# Nanobody mutations against a Streptomyces methyltransferase

The target is a SAM-dependent methyltransferase from Streptomyces.

Target sequence: MNRAAYWDLYKPSSPHGAPPDPLPVGWTPYAGHGPGVELLAEPRTALELGSGEGREAAWLARSGVRVTGVDVSPVQVARARRWWAGVGGLDFVCEDVETYAARTERVGDVVYSIWGAAWFCDPASLFPLVRRRLAPGGRFVFSHGETAPELYGPEVLRPRADVPGVPRWSYPPQEWEALLKAAGFSAAQVEVVPGPEGGRGTVVGVGWTGP

Starting nanobody, numbered sequentially: EVQLVESGGGLVQPGGSLRLSCAASGRTSFLPFWAWYRQAPGKGRELVAGIDVNGDTNYADSVKGRFTISRDNAKNTLYLQMNSLRPEDTAVYYCVASGLPREQLLRNPDSPTTYWGQGTLVTVSS

Co-folded model of the target and the binder:
């Protein structure tokens, strides 16, 4: 299945080709809502899984973090490289995130995913790979949308009949915690951050590696 | 954002007991390490007891067997039960909640992801 084709159709934040402002690390779709960059605990290095246009990766790199963003979409990676070419300590890799995590020898302080690869990959496959990319005392932080219980488990999203569907996984917080622990994280906490005024909630999860 | 308020300090005779409480408010999720520190007059702050998100505890050698840390998640409250108190336990006791695990907190106690209470004085004196 070609996940790149699905994501290549994702429209840019700036349709005129000029880079938008970098976007501070946040976990919900609501500006200034819920936890922010503090969940990353001031890392020296970071790996973003599903970096898209690279706005958060660029913001984090400007704050002094060495950041690598991985995304399967050649269109998105080309855009991110062009937009953020002037930002030191930042690079983007065009690759399937599971393939990258399996082959790279890099180990870092944090891995994070913002409405990205963490629910578009099978967690039974992805989470052990992420665990191996984390140094002692590291963490994995992810977020994605809350879903109704009848959608729990794997599903295939097909927004239009003329493009390939993409797999997606949704679970309640306790099952995400169990998946993290089964993958070798020494501790896990997953919660739903409620949206403002009854808006859609966001699943936010953290897995910690041991010393 | 996160506020920590200690209570339960006071004057106690050697051999006595006190229970410190720390009420937490604000966004208290995703803080993997909670602890009590103390600072005696003329000395630096030292970690007295810590508890992680799994409930695993750690104690300074000087307090093992006498002090017990616990956390009530429903009440967002951290406790320190102090038994068999000695004059050398005299200090200001601080509640700490951190976005860092224990080892990283020890190396970087001034991290902005680490929150400190204002302290409560414990005096052990005849």
């Amino acid at each position: 299945m070609n996940r790149a084709a699905y994501w290549d159709l994702y429209k840019p934040s700036s349709p005129h080709g000029a880079p938008p402002d970098p976007l501070p690390v946040g976990w919900t779709p609501y500006a200034g809502h819920g936890p922010g960059v503090e969940l990353l605990a001031e890392p020296r290095t970071a790996l973003e899984l599903g970096s898209g246009e690279g706005r958060e990766a660029a913001w984090l790199a400007r704050s002094g973090v060495r950041v690598t963003g991985v995304d399967v979409s050649p269109v998105q990676v080309a855009r991110a490289r062009r937009w953020w070419a002037g930002v030191g300590g930042l690079d983007f890799v065009c690759e399937d995130v599971e393939t990258y995590a399996a082959r790279t020898e890099r180990v870092g302080d944090v891995v994070y995913s913002i409405w990205g690869a963490a629910w578009f990959c099978d967690p039974a496959s992805l989470f052990p790979l992420v665990r191996r990319r984390l140094a002692p005392g590291g963490r994995f932080v992810f977020s994605h949308g809350e879903t109704a219980p009848e959608l729990y488990g794997p599903e295939v999203l097909r927004p239009r009949a003329d493009v390939p569907g993409v797999p997606r996984w949704s679970y309640p917080p306790q099952e995400w915690e169990a998946l993290l622990k089964a993958a070798g994280f020494s501790a896990a906490q997953v919660e739903v951050v409620p949206g403002p005024e009854g808006g859609r909630g966001t699943v936010v999860g953290v897995g910690w590696t041991g010393p | 954002e996160v506020q920590l308020v200690e209570s339960g300090g006071g004057l106690v005779q050697p051999g006595g007991s006190l229970r410190l409480s720390c009420a937490a408010s604000g966004r208290t999720s995703f803080l993997p390490f909670w602890a009590w520190y103390r600072q005696a007059p003329g000395k630096g702050r030292e970690l007295v007891a810590g508890i992680d998100v799994n409930g695993d505890t750690n104690y300074a050698d000087s307090v093992k067997g006498r002090f017990t840390i616990s956390r009530d998640n429903a009440k967002n409250t951290l406790y320190l039960q102090m038994n068999s108190l000695r004059p050398e336990d005299t200090a200001v006791y601080y509640c700490v909640a951190s976005g860092l695990p224990r080892e990283q907190l020890l190396r970087n106690p001034d991290s902005p992801t680490t929150y400190w209470g204002q302290g409560t004085l414990v005096t052990v004196s005849s």

Every structure and binding effect described here is predicted by computation, not measured.

## 1. V53I

Problem: Val53, in the binder's CDR2 loop, only grazes target Ala187. What does the slightly larger isoleucine do?

Solution: The candidate comes out about level in the prediction, and the starting design remains the incumbent. Ile53 rests against target Ala187 and Trp208, but the added contact brings no evident benefit.

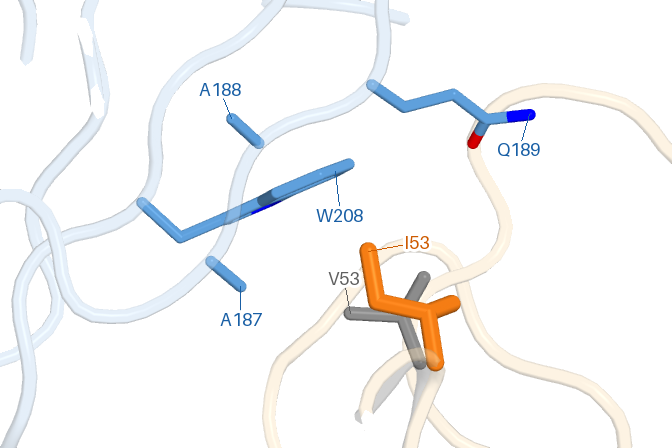
V53I, with the old side chain gray, the new one orange, and target Ala187, Gln189 and Trp208 blue. The close-ups each come from a single predicted structure, whose polar contacts are dashed; the text goes by what most predictions agree on, which may be fewer bonds.

## 2. N54T/G99A/P112A

Problem: Asn54 in CDR2 hydrogen-bonds to the backbone of target Ser186. In CDR3, the Gly99 backbone bonds to target Arg139, and Pro112 lies against target Glu42. How do threonine and two alanines compare?

Solution: The prediction hardly moves, so the incumbent stays. Thr54 touches target Ser186 without the bond, Ala99 keeps its backbone bond, and Ala112 only brushes target Glu42. Binder Leu100 gains contacts while Arg27 and Gln104 lose some, so the changes may cancel.

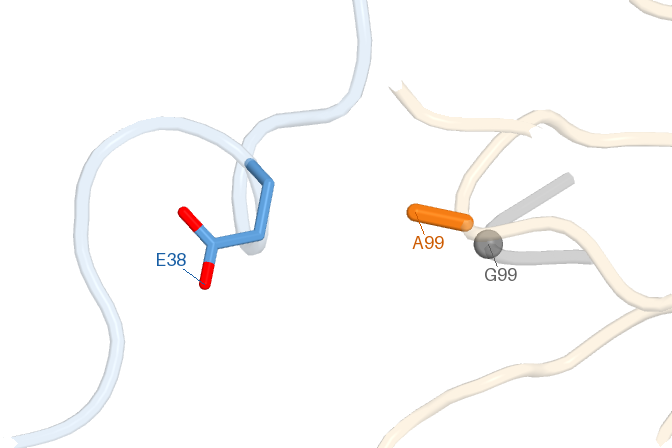
G99A beside target Glu38.

## 3. G99Y

Problem: Binder Gly99 offers target Arg139 a backbone hydrogen bond but has no side chain. What happens with tyrosine?

Solution: This candidate comes out far ahead in the prediction and becomes the incumbent. Tyr99 keeps the bond and lies across target Glu38, Leu39 and Ala41, while binder Leu100 and Thr113 gain contacts nearby. The ring probably covers surface that glycine and alanine cannot reach.

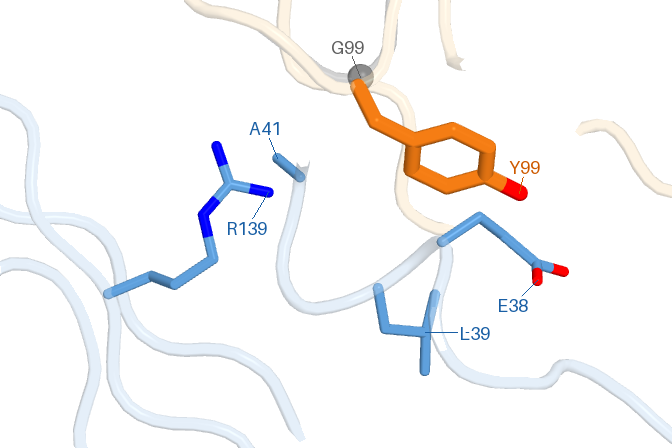
G99Y with target Glu38, Leu39, Ala41 and Arg139.

## 4. F30V

Problem: Phe30 in CDR1 sits among target Leu39, Gln189, Glu191, Val204 and Val206, with a backbone hydrogen bond to Gln189. How does valine fare there?

Solution: By the model, it is far less likely to bind, and it is dropped. No reliable binding arrangement emerges. Valine is hydrophobic too, but probably too short to fill this patch.

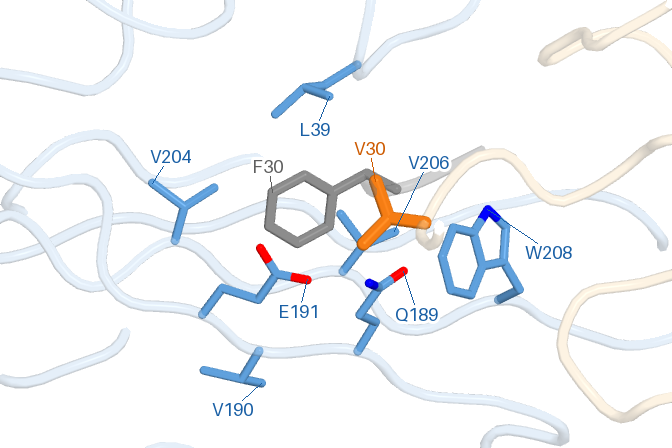
F30V, overlaid on the earlier pose, with target Leu39, Gln189, Val204 and Val206.

## 5. P101N

Problem: Pro101 in CDR3 makes only glancing contact with target Gly137 and Arg139. What does asparagine change?

Solution: The mutation comes out ahead in the prediction and is carried forward. Asn101 hydrogen-bonds to the backbone of target Gly137, plausibly helping because proline has no hydrogen to donate. Target Glu42 also changes partners, leaving binder Pro112 and Thr113 and bonding to Asn108.

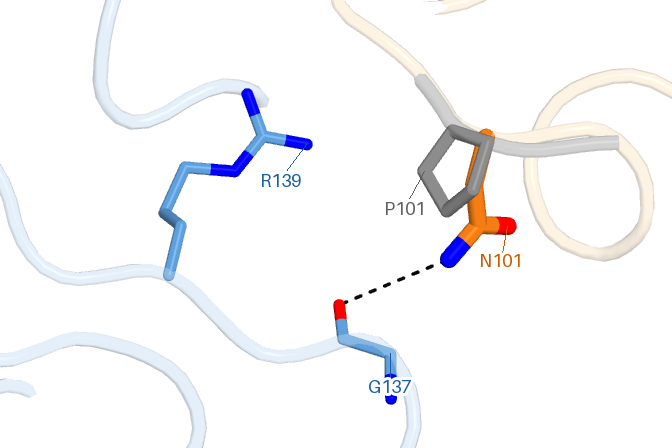
P101N beside target Gly137 and Arg139.

## 6. N108D

Problem: Asn108 in CDR3 now hydrogen-bonds to target Glu42. What follows from a swap to the similarly shaped aspartate?

Solution: The candidate falls behind in the prediction, so Asn108 stays. Asp108 puts a negative charge beside target Glu42, probably trading a hydrogen bond for repulsion.

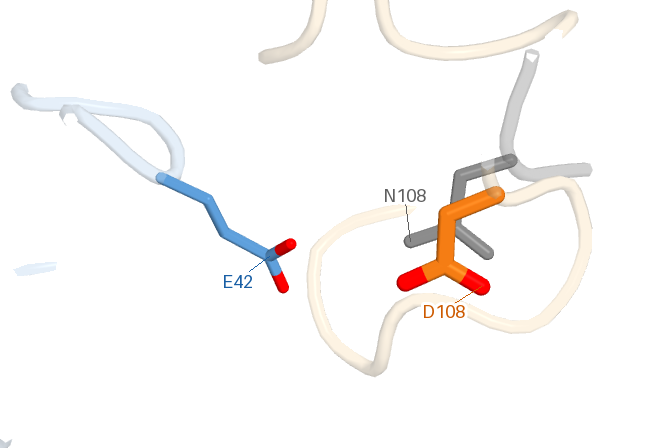
N108D beside target Glu42.

## 7. L31I/L100D/S111L

Problem: Leu31 in CDR1 skims target Gln189. In CDR3, Leu100 leans on target Ala41 and Glu42, and Ser111 hydrogen-bonds to that glutamate. What do the three mutations do together?

Solution: They leave the nanobody far less likely to bind, by the model, and none is kept. Ile31 and Leu111 make no lasting contact, Asp100 scarcely reaches the target, and binder Asn108 loses its bond, though Pro112 regains contact. An acid near target Glu42 and the lost bonds are plausible causes, but their shares cannot be separated.

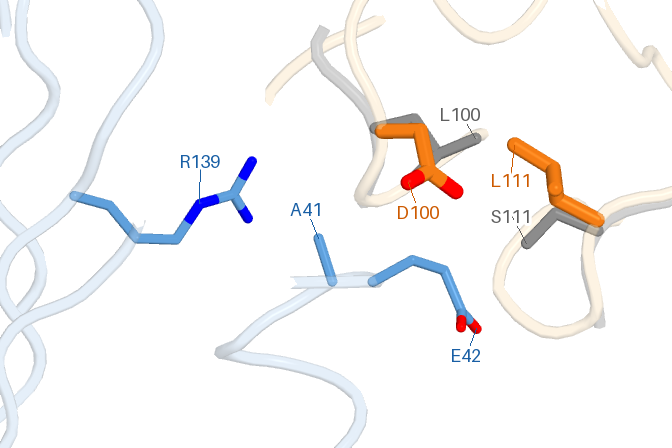
L100D/S111L with target Ala41, Glu42 and Arg139.

## 8. P32E

Problem: Pro32 in CDR1 rests on target Trp208. How does glutamate compare?

Solution: The two are about even in the prediction, and proline stays. Glu32 still touches target Trp208 and adds a salt bridge to Arg139. Binder Gln104 gains a hydrogen bond as Asn108 loses one. The cost of stripping water from the charges may offset the bridge.

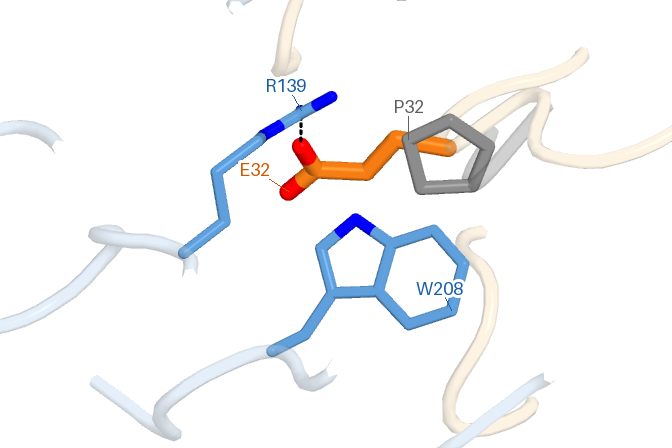
P32E with target Arg139 and Trp208.

## 9. P32W

Problem: What if binder Pro32, lying against target Trp208, becomes a tryptophan itself?

Solution: This candidate comes out behind in the prediction and is set aside. Trp32 meets target Trp208, but binder Val53 loses its contact with that ring. The bulky indole may crowd the site in a way that proline and flexible glutamate do not.

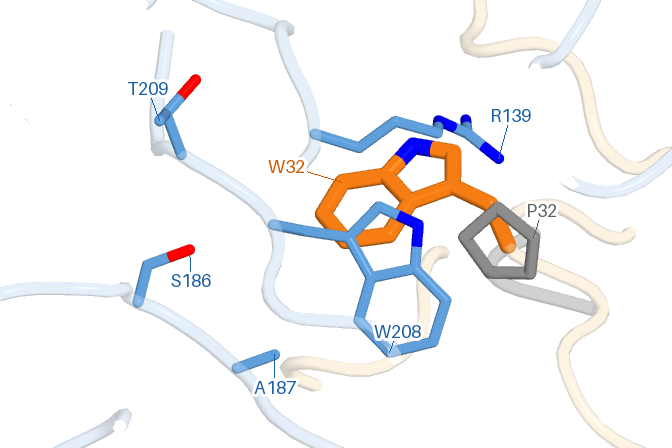
P32W with target Arg139, Ala187 and Trp208.

## 10. Y99E

Problem: Binder Tyr99 covers target Glu38 and Leu39 and bonds through its backbone to Arg139. What is the effect of glutamate here?

Solution: The prediction puts it far behind, so tyrosine remains. The model cannot place this nanobody with confidence. Losing the ring and bringing an acid toward target Glu38 probably both contribute.

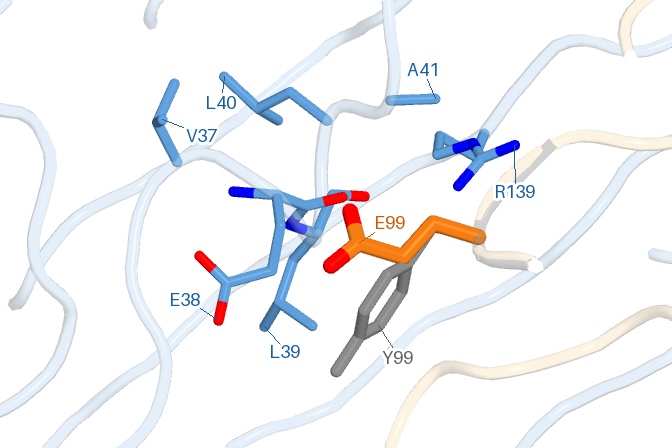
Y99E, overlaid on the earlier pose, with target Glu38, Leu39, Ala41 and Arg139.

## 11. P112L

Problem: Binder Pro112 now only brushes target Glu42. Does leucine make a difference?

Solution: By the model, the candidate is about as likely to bind, and the incumbent stands. Leu112 finds no stable partner on the target, suggesting that this position contributes little.

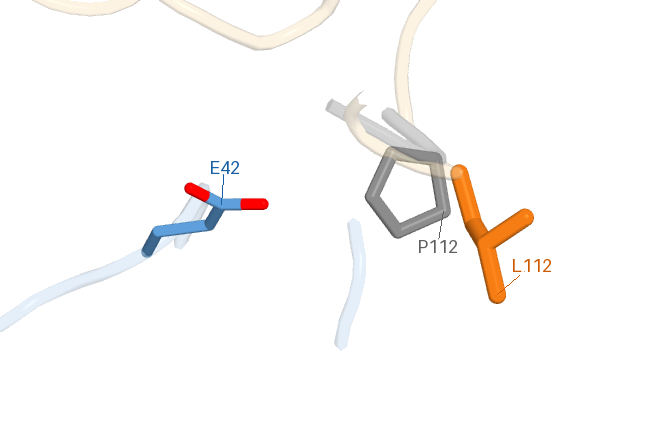
P112L near target Glu42.

## 12. F30M/N54I/T113H

Problem: Binder Phe30 occupies the patch around target Leu39, Val204 and Val206. Asn54 in CDR2 bonds to the backbone of target Ser186, and Thr113 in CDR3 touches target Glu38. How do methionine, isoleucine and histidine fare?

Solution: Together they come out ahead in the prediction, making a new incumbent. Met30 keeps phenylalanine's contacts and adds target Val190, Ile54 rests on target Ser186, and His113 spans target Glu38 and Ala41. Binder Gln104 gains a bond to the backbone of target Glu42. A closer fit may explain the gain, but no single mutation can be credited.

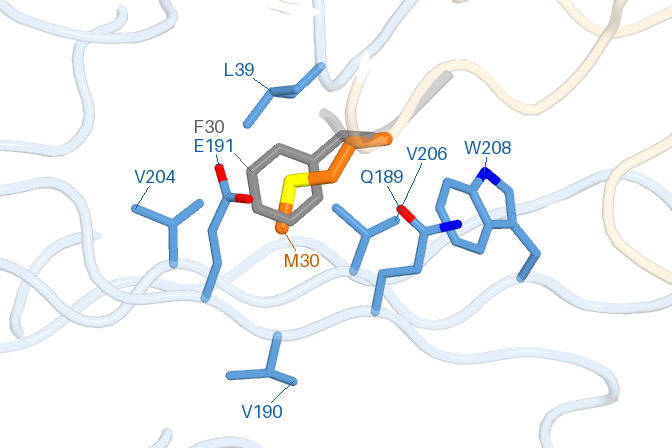
F30M with target Leu39, Val190, Val204 and Val206.

## 13. S29R/M30N/D52K

Problem: In CDR1, Ser29 hydrogen-bonds to target Glu191 and Met30 fills the hydrophobic patch. Asp52 in CDR2 has no regular target partner. What comes of two positive charges and an amide?

Solution: The candidate is far less likely to bind, by the model, and is discarded. It docks differently: Arg29 pairs with target Glu42, Lys52 pairs with target Glu191, and Asn30 makes backbone bonds to target Arg139 and Trp208. The new salt bridges apparently cannot replace the hydrophobic anchor, though any of the mutations may contribute.

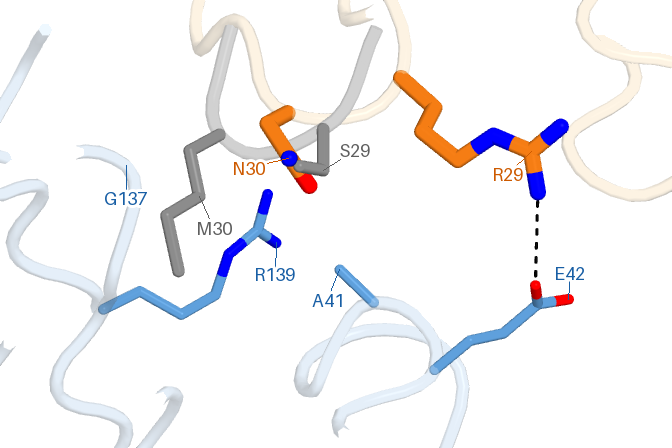
S29R/M30N, with the old binder overlaid on the new pose, near target Ala41, Glu42, Gly137 and Arg139.

## 14. S111Y

Problem: Binder Ser111 hydrogen-bonds to target Glu42. What happens with tyrosine, which carries its hydroxyl on a ring?

Solution: It comes out behind in the prediction, and serine stays. Tyr111 presses against target Glu42 without the bond, and binder Asn101 and Gln104 lose their bonds to the target backbone. The bulk probably shifts CDR3, at a cost that outweighs parting binder Arg107 from the like-charged target Arg44.

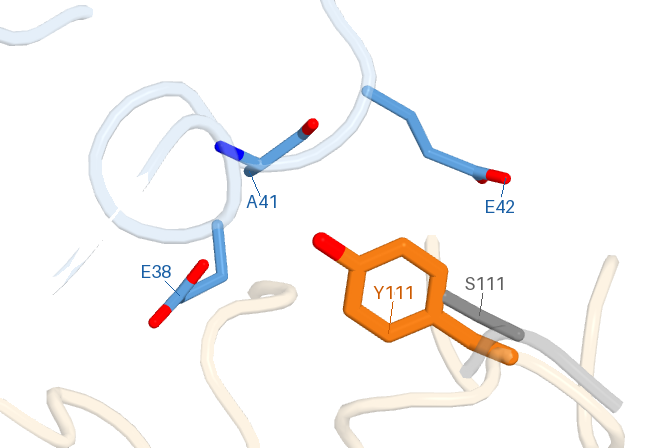
S111Y with target Glu38, Ala41 and Glu42.

## 15. R27I/M30L/R107Q

Problem: In CDR1, Arg27 lies along target Gly34 and Pro35, and Met30 fills its patch. Arg107 in CDR3 sits near another positive charge, target Arg44. How does replacing all three turn out?

Solution: The candidate lands far behind in the prediction and is not kept. Ile27 and Gln107 hold no lasting contact, and Leu30 misses target Val190 and Val206. Binder Asn101 and Asn108 lose their hydrogen bonds, though His113 reaches target Glu42. These losses probably outweigh any relief of repulsion, with no one mutation isolated as the cause.

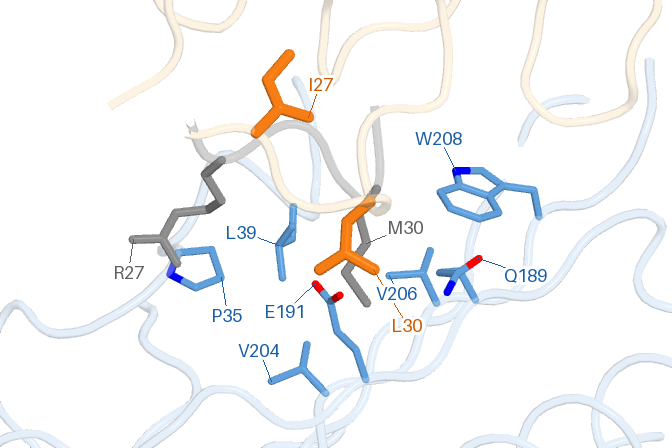
R27I/M30L with target Pro35, Leu39, Val204 and Val206.

## The resulting design

The best design carries F30M/N54I/G99Y/P101N/T113H. It comes out far ahead of the start in the prediction, with a confidently modelled interface.

Final sequence: EVQLVESGGGLVQPGGSLRLSCAASGRTSMLPFWAWYRQAPGKGRELVAGIDVIGDTNYADSVKGRFTISRDNAKNTLYLQMNSLRPEDTAVYYCVASYLNREQLLRNPDSPHTYWGQGTLVTVSS

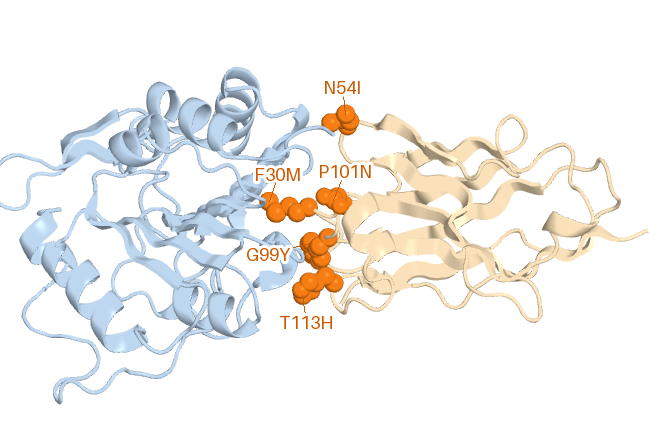
The final complex, with the target pale blue, the binder pale orange, and side chains that differ from the start as orange spheres.

## What does this target want from a binder?

The predictions favor two anchors on the binder: methionine or phenylalanine at position 30, against target Leu39, Val204 and Val206, and tyrosine at 99, over target Glu38 and Leu39. Around them, they favor compact, neutral hydrogen-bond donors: Asn101 for the backbone of target Gly137, and Asn108 and Ser111 for target Glu42. Binder positions 53 and 112 tolerate the replacements tried.

The predictions disfavor acids facing target Glu38 or Glu42, bulky rings at binder positions 32 and 111, and the short valine at 30. Leucine and asparagine at 30 also look unfavorable, though each appears only alongside other mutations.